A nanobody against a Shimia Hint domain protein

The surface this nanobody covers is a patch of leucines and aromatic rings, largely on strands and a helix, bordered by loops bearing several acidic residues and an arginine. It belongs to a Hedgehog/Intein (Hint) domain-containing protein from Shimia.

Target sequence: MDTSENWWKDTAPRRSAISPVYSGPGFGLFADTPIATPDGWIAAGELERGDEVLTFDAGFQPLSAVVREDRIRSGTRWPENLRPVRVPAGALENREDVMMLPHQGILLEIEDVADPFGDPYAVIPAAALEILPGVERVSPLSMQDIVLPVFSEDHMVFAAGGMLTFCQSHWGTRAGLMPRFGMASNYNMLPVNAGKLLVEELLTEFEGEAIA

Starting nanobody: QVQLVETGGGLVQAGGSLRLSCAASGRSISDYAIAWFRQAPGTEREFVALIRSNGRTKYADSVKGRFVISRDNDKNMAYLQMNSLKSEDTAIYYCGADRWRLLPTTSHEISYDYWGQGTQVTVSS

The two are predicted to dock like this:
């Protein structure tokens, strides 16, 4: 037995000599994203089936599955439209830096925006945040899994320093679960451009308040 | 970095009133949502009321119409006016602070990073 050389490590399958290109759907949580649970903030990659997760809309809810998609490897090339969004701490009053895939939904509060139909919340894709100062599209260097926490229904979970992230129940189909027949989503995500307009409008409102 | 101190608790007869104060130091509360939570023995902290930096408020159903939250950014203070008190309002009352901009200010305690030490409110029947 010889343990002095790296060849003794099992390296089959081997990484491609050509860097992989990210080809996923552009949603899900990076494994190091902190998630609120009864035991405090834990990384999304540490979640397991049956764990309770705090949801904005329904209190603590158990996970039906946790789908792990190993799509992010060192040197992964990113199509421009799929490059992750890095939100530095403070850019959205988030308590920590957070990285999100561009199509990952997040919840914003709009109660102070004049809307005659009265819905106080909007769901926007993370890409819409790029208009915020300090937010940028990045190509991560570190290896990280994408994690899809799956509930029986759609839920908003508390992530990374107060972000509310949309966890869609249909993510369970990636684990062989059948979607609940006849289930309707309680949330409707805006297109990126509409999300950018909403963010710009909300920023204008806050800047007016700071001046006063 | 913001530090919070509650005052104004005490013993009061059912149907009476109290006004709680939350004094902030270290930072201006103008950029913070302020919330009141309460905790009776053997229970989790329960949301009572919040006031956002822009003055917009939200109340737990159990206190709606009886309690009024307010803020005075110039004095770095928030207040909870509690009217028509009931014995079930007996608890330790805590103020918490959440720095708010676009993210939802929530009625769940995990959203608040800064807390006071609490002030006891006892409602005798």
């Amino acid at each position: 037995m010889d343990t002095s050389e790296n060849w003794w490590k099992d390296t089959a399958p081997r990484r491609s000599a050509i860097s992989p290109v990210y080809s996923g759907p552009g949603f899900g949580l990076f494994a190091d994203t902190p998630i609120a649970t009864p035991d405090g903030w834990i990384a999304a990659g540490e979640l397991e089936r049956g764990d309770e997760v705090l949801t904005f809309d329904a209190g603590f809810q158990p996970l039906s599955a946790v789908v792990r998609e190993d799509r992010i490897r060192s040197g992964t090339r990113w199509p421009e439209n799929l490059r992750p969004v890095r939100v530095p701490a403070g850019a959205l009053e988030n308590r920590e830096d957070v990285m999100m895939l561009p199509h990952q939904g997040i919840l914003l509060e709009i109660e102070d925006v004049a809307d005659p139909f009265g819905d106080p919340y909007a769901v926007i894709p993370a890409a819409a945040l790029e208009i915020l100062p300090g937010v940028e599209r990045v190509s991560p260097l570190s290896m990280q899994d994408i994690v899809l926490p799956v509930f029986s229904e759609d839920h908003m979970v508390f992530a990374a320093g107060g972000m509310l992230t949309f966890c869609q129940s249909h993510w369970g189909t990636r684990a062989g679960l059948m979607p609940r027949f006849g289930m309707a989503s309680n949330y409707n995500m805006l297109p990126v451009n509409a999300g950018k307009l909403l963010v710009e409008e909300l920023l204008t409102e806050f800047e007016g308040e700071a001046i006063a | 970095q913001v530090q919070l101190v509650e005052t104004g608790g005490g013993l009061v007869q059912a149907g009476g009133s109290l006004r709680l104060s939350c004094a902030a130091s270290g930072r201006s509360i103008s950029d913070y949502a302020i919330a009141w939570f309460r905790q009776a023995p053997g229970t989790e902290r329960e949301f009572v009321a919040l006031i956002r930096s822009n003055g917009r408020t939200k109340y737990a159903d159990s206190v709606k119409g009886r309690f009024v939250i307010s803020r005075d950014n110039d004095k770095n203070m928030a207040y909870l006016q509690m009217n028509s008190l009931k014995s079930e309002d007996t608890a330790i009352y805590y103020c918490g602070a959440d720095r708010w901009r676009l993210l939802p200010t929530t009625s769940h305690e995990i959203s608040y990073d800064y807390w006071g030490q609490g002030t006891q409110v006892t409602v005798s029947s």

All structures and changes in binding here are predictions, with nothing measured. Numbering runs sequentially along each chain and follows no antibody scheme. CDR3 makes most of the starting interface, with CDR2 alongside. Each variant is built on the best design so far and compared with it, and its swaps are carried forward only where stated.

The first variant is R56L/D98G/S111Q. In CDR2, Arg56 grazes the target's Glu111 and Asp112, while in CDR3, Asp98 and Ser111 hold target Arg95 by a salt bridge and a backbone hydrogen bond. Predicted binding is sharply reduced, and no reliable pose emerges. Losing the hold on Arg95 is a plausible cause, but the swaps cannot be separated.

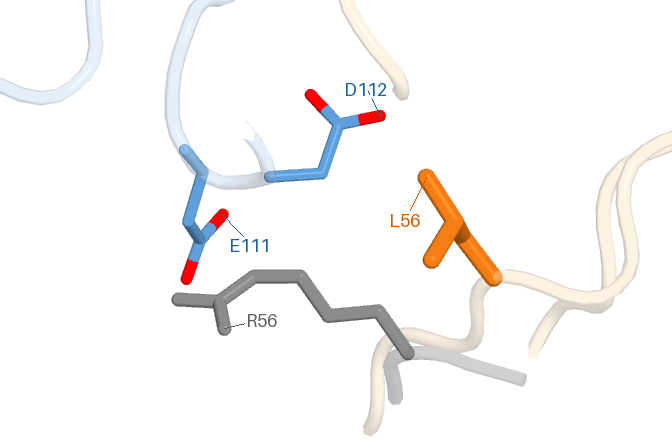
R56L near Glu111 and Asp112, with the old side chain gray, the new one orange and target residues blue. These views use one predicted model apiece and draw its polar contacts as dashes; the text goes by what most predictions agree on, which may be fewer bonds.

W100G removes a CDR3 indole that rests on the target's helical Phe206. This improves predicted binding and is kept. Gly100 only brushes target Glu93, but its neighbors Arg101 and Leu102 gain backbone hydrogen bonds to that residue, and Arg101 pairs with target Glu209. Binder Arg99 loses its salt bridge to Glu93, and Leu103 its contact with target Met163. Glycine probably lets the loop settle more favorably.

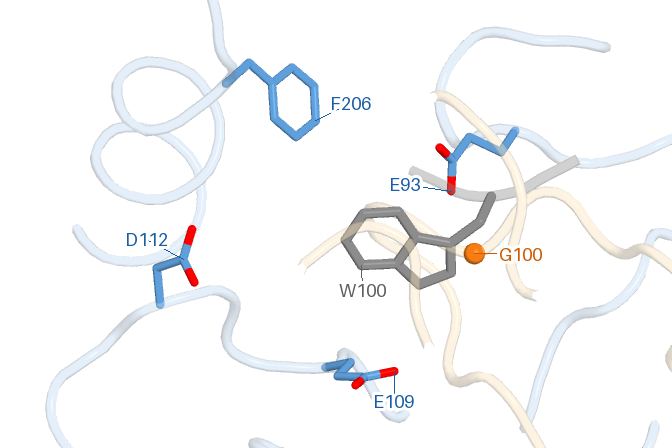
W100G with target Glu93, Glu109, Asp112 and Phe206.

G100K/H108V replaces that glycine beside target Glu93, together with CDR3 His108, which lies against target Leu54 and Phe158. The result is a large reduction in predicted binding, with no dependable placement. Lysine may restrict the loop, or valine may fit poorly where the ring was.

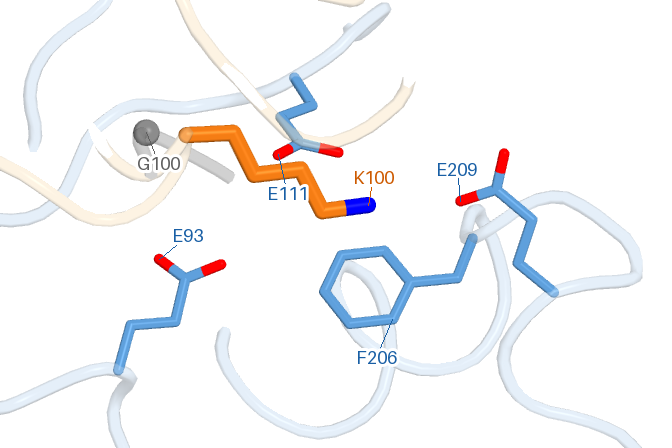
G100K laid onto the earlier pose, with target Glu93, Glu111, Phe206 and Glu209.

Further along CDR3, I110W changes a residue touching the target's Trp41, Leu54 and Phe158. Predicted binding is reduced. The tryptophan keeps those partners and adds target Ala36, so the contacts do not explain the loss.

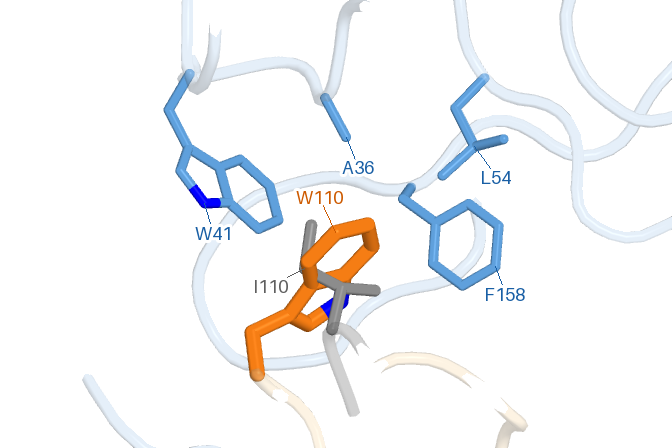
I110W with target Ala36, Trp41, Leu54 and Phe158.

R56G/Y114F alters Arg56, now skimming target Pro120, and CDR3 Tyr114, which has no persistent partner on the target. The pair reduces predicted binding. Neither new residue makes steady contact, and binder Leu102 loses its backbone hydrogen bond to target Glu93, suggesting an indirect effect on loop shape.

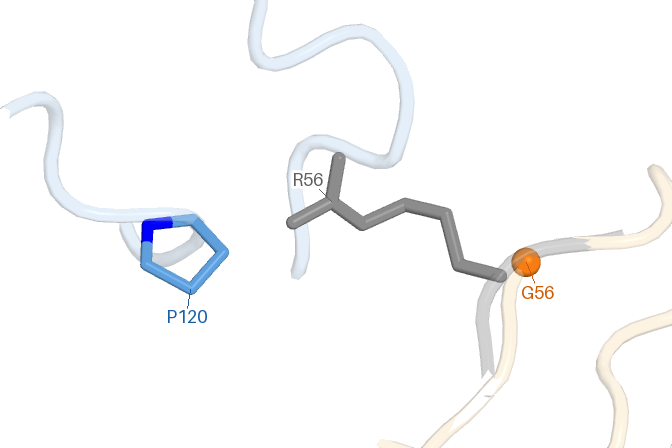
R56G beside target Pro120.

H108I puts an aliphatic chain in place of the imidazole lying on target Leu54 and Phe158. Predicted binding is greatly reduced, and the nanobody cannot be placed with confidence. Isoleucine and the earlier valine are both beta-branched and nonpolar, so this position may need histidine's flat shape or its polarity.

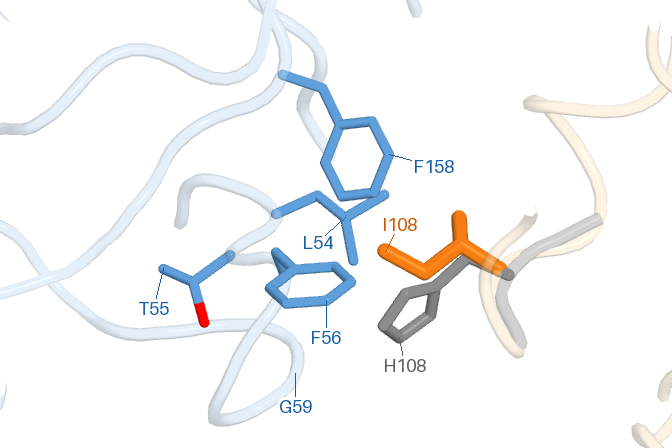
H108I laid onto the earlier pose, with target Leu54, Phe56 and Phe158.

In R56K/L103I, the old residues are Arg56, lightly touching target Pro120, and CDR3 Leu103, seated on target Leu92. A steep reduction in predicted binding follows. Lys56 meets target Glu111, and Ile103 adds target Asn94 and Gly162, but binder Arg101 loses its salt bridge to target Glu209 and binder Thr105 its backbone hydrogen bond to target Glu109. Branching nearer the backbone may distort CDR3, though the lysine could also contribute.

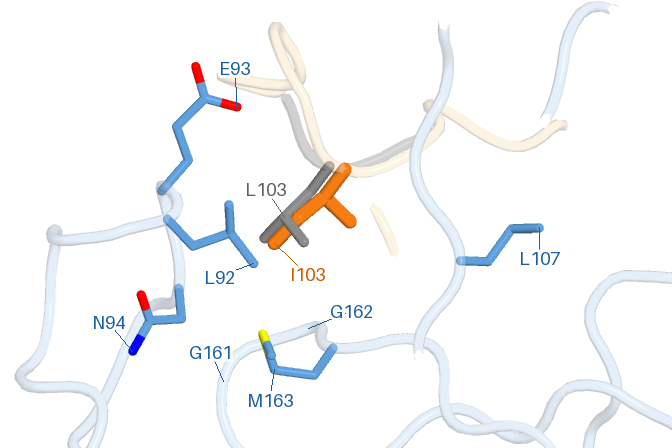
L103I with target Leu92, Asn94, Gly162 and Met163.

P104N swaps the CDR3 proline nestled against Leu107, Leu108 and Leu164 on the target's strands. Predicted binding is much reduced. The pose shifts, Asn104 only grazes target Glu93 and Glu109, and binder Asp98 comes close to the like charge of Glu93. Proline likely supplies both a rigid backbone and a nonpolar face for those leucines.

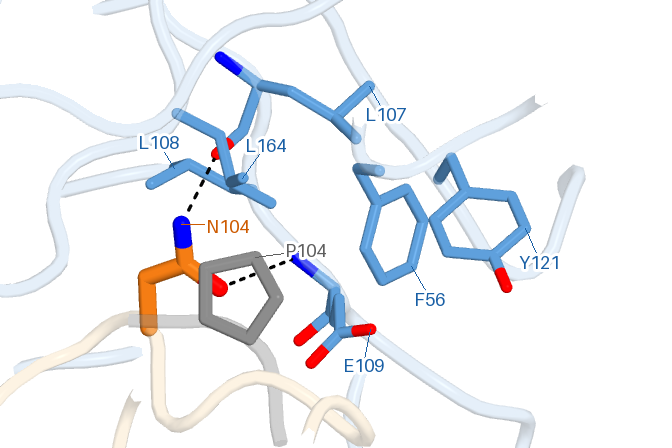
P104N with target Leu107, Leu108, Glu109 and Leu164.

S28T/N54S involves CDR1 Ser28, which has no lasting target contact, and CDR2 Asn54, which just reaches target Glu111. Predicted binding is improved, and both swaps stay. Ser54 sits against Glu111 and hydrogen bonds to it, and binder Arg52 gains a salt bridge to the same carboxylate. Thr28 remains without a partner, making the serine the likelier contributor, although it is not tested alone.

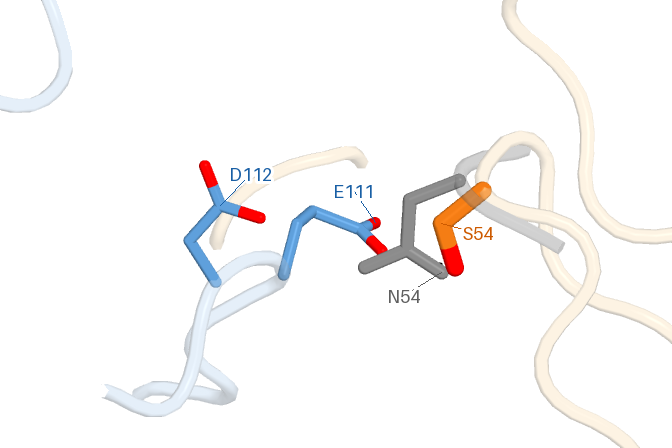
N54S with target Glu111 and Asp112.

D98R reverses the charge of the aspartate paired with target Arg95. Here predicted binding is reduced. Arg98 finds no stable contact, presumably because a positive side chain cannot replace the salt bridge and is repelled by the target's arginine.

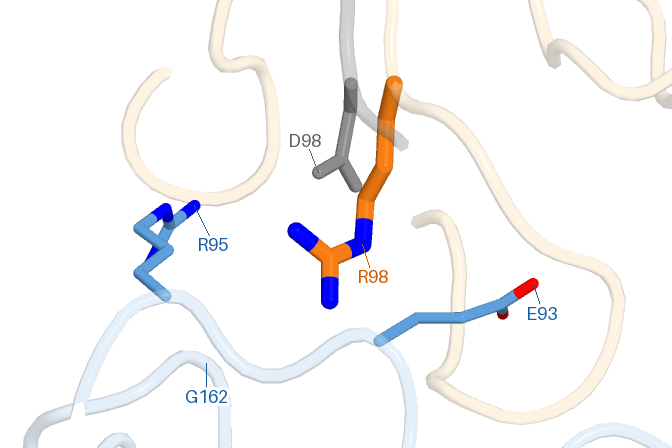
D98R with target Glu93, Arg95 and Gly162.

T106L enlarges a CDR3 residue resting on the target's Phe56 and Phe158. Predicted binding is strongly reduced. No trustworthy pose is available to show why, and leucine would ordinarily suit such aromatic neighbors.

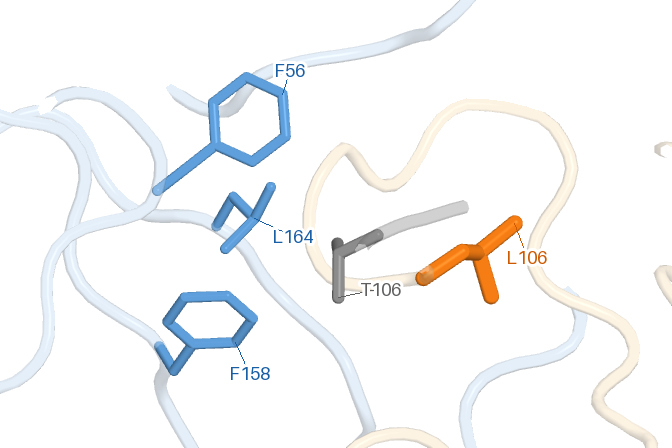
T106L laid onto the earlier pose, with target Phe56, Phe158 and Leu164.

S53R/K58E/T106L combines the same threonine swap with two in CDR2, where Ser53 brushes target Glu111 and Lys58 has no regular target partner. Together they improve predicted binding, and all three are carried forward. Arg53 forms a salt bridge with target Asp112, Leu106 spans target Leu54, Phe56, Phe158 and Leu164, and Glu58 makes no steady contact. Binder Arg52 gives up its salt bridges to target Glu109 and Glu111, while binder Arg56 engages target Glu111 and Tyr121. Since the leucine alone is unfavorable, its effect appears to depend on context. Perhaps the rearranged CDR2 contacts let it fit.

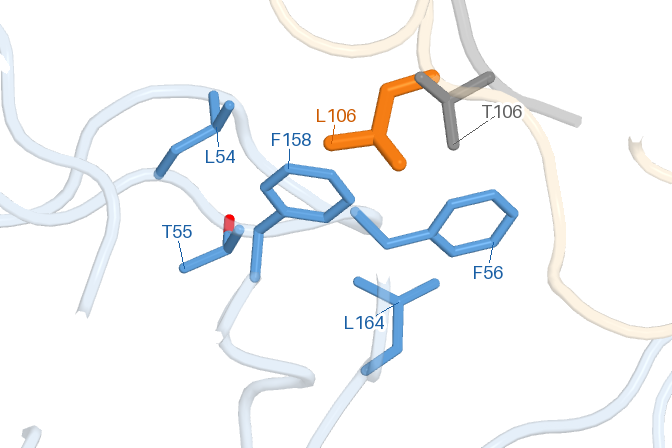
T106L with target Leu54, Phe56, Phe158 and Leu164.

R101H replaces the CDR3 arginine that leans on target Phe206 and forms salt bridges with target Glu93 and Glu209. The swap reduces predicted binding. Histidine still touches Phe206 and hydrogen bonds to Glu93, but both bridges vanish, which suggests that charge and reach matter here.

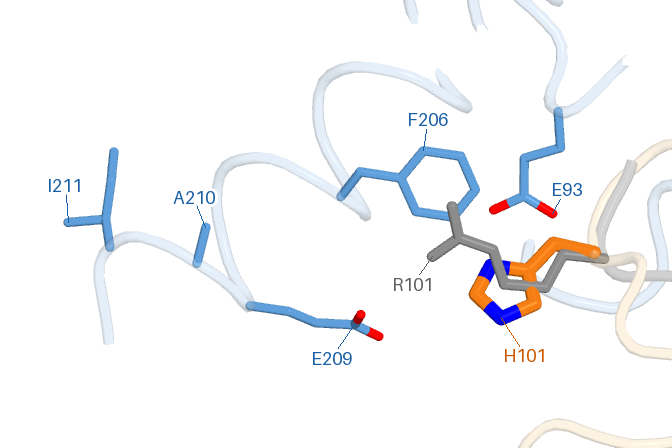
R101H with target Glu93, Phe206 and Glu209.

L103Y introduces a phenol where leucine contacts the target's Leu92 and Asn94. Predicted binding is reduced by a wide margin, leaving the pose uncertain. The space beside this target loop may be too tight for the ring.

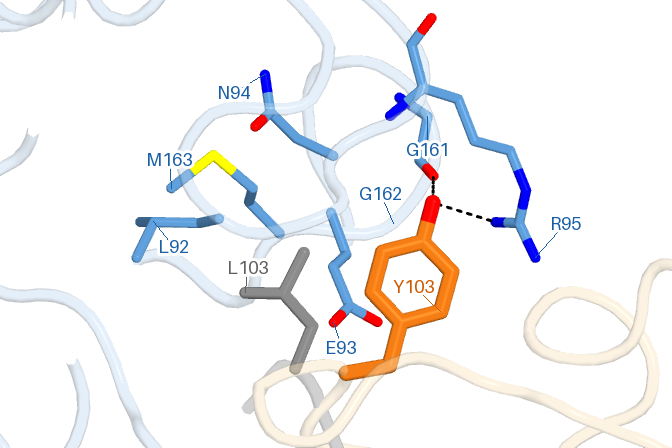
L103Y with target Leu92, Asn94, Gly162 and Met163.

Next door, L102Q changes a leucine that lies among target Leu92, Leu202 and Phe206 and shares a main-chain hydrogen bond with target Glu109. The reduction in predicted binding is large, with no convincing pose. Burying a polar amide among these nonpolar side chains is probably costly.

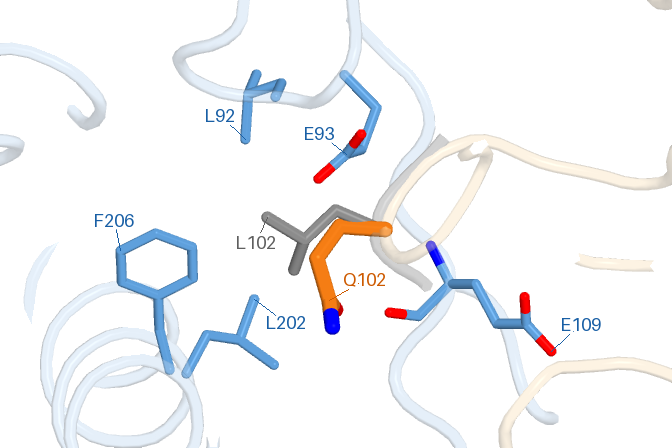
L102Q with target Leu92, Glu109, Leu202 and Phe206.

R53N/P104W replaces the arginine paired with target Asp112 and the proline now surrounded by target Phe56, Leu107, Leu108, Glu109, Tyr121 and Leu164. Predicted binding is severely reduced, and the complex has no well-defined arrangement. An indole probably overfills the proline's site, though the loss of the arginine's charge may contribute.

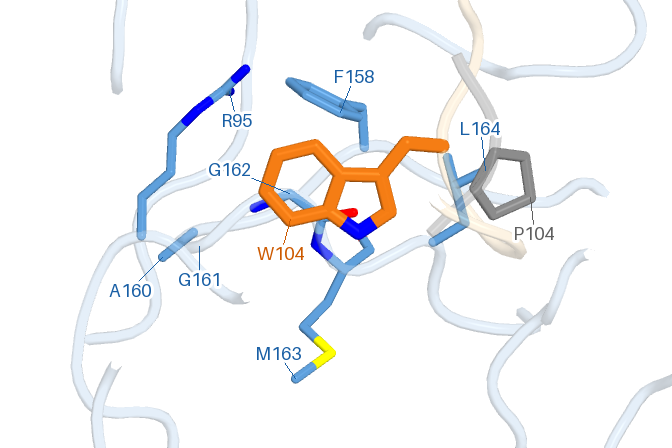
P104W laid onto the earlier pose, with target Arg95, Phe158, Met163 and Leu164.

The best design overall is S28T/S53R/N54S/K58E/W100G/T106L, with predicted binding greatly improved over the start and a confidently modelled interface.

Final nanobody: QVQLVETGGGLVQAGGSLRLSCAASGRTISDYAIAWFRQAPGTEREFVALIRRSGRTEYADSVKGRFVISRDNDKNMAYLQMNSLKSEDTAIYYCGADRGRLLPTLSHEISYDYWGQGTQVTVSS

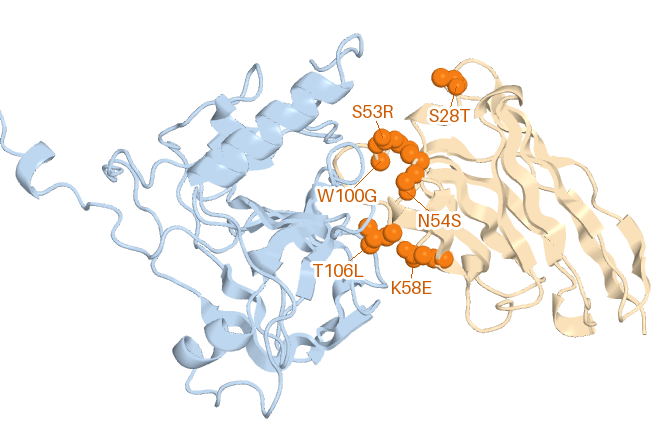
The final complex, with the target pale blue, the binder pale orange and side chains that differ from the start as orange spheres.

The predictions favor a binder whose CDR3 covers the target's nonpolar patch with closely fitted side chains: leucines at 102 and 103, proline at 104, histidine at 108 and isoleucine at 110. Glycine is preferred to tryptophan at 100, and leucine at 106 is favored only in company with S53R/K58E. Around that core they favor complementary polar groups, with binder Arg101 facing target Glu93 and Glu209, binder Asp98 facing target Arg95, and CDR2 Arg53, Ser54 and Arg56 along the target's Glu109, Glu111 and Asp112. They argue against polar amides at binder positions 102 and 104, large aromatics at 103, 110 and probably 104, beta-branched replacements at 108, and giving up the negative charge at 98 or the positive one at 101.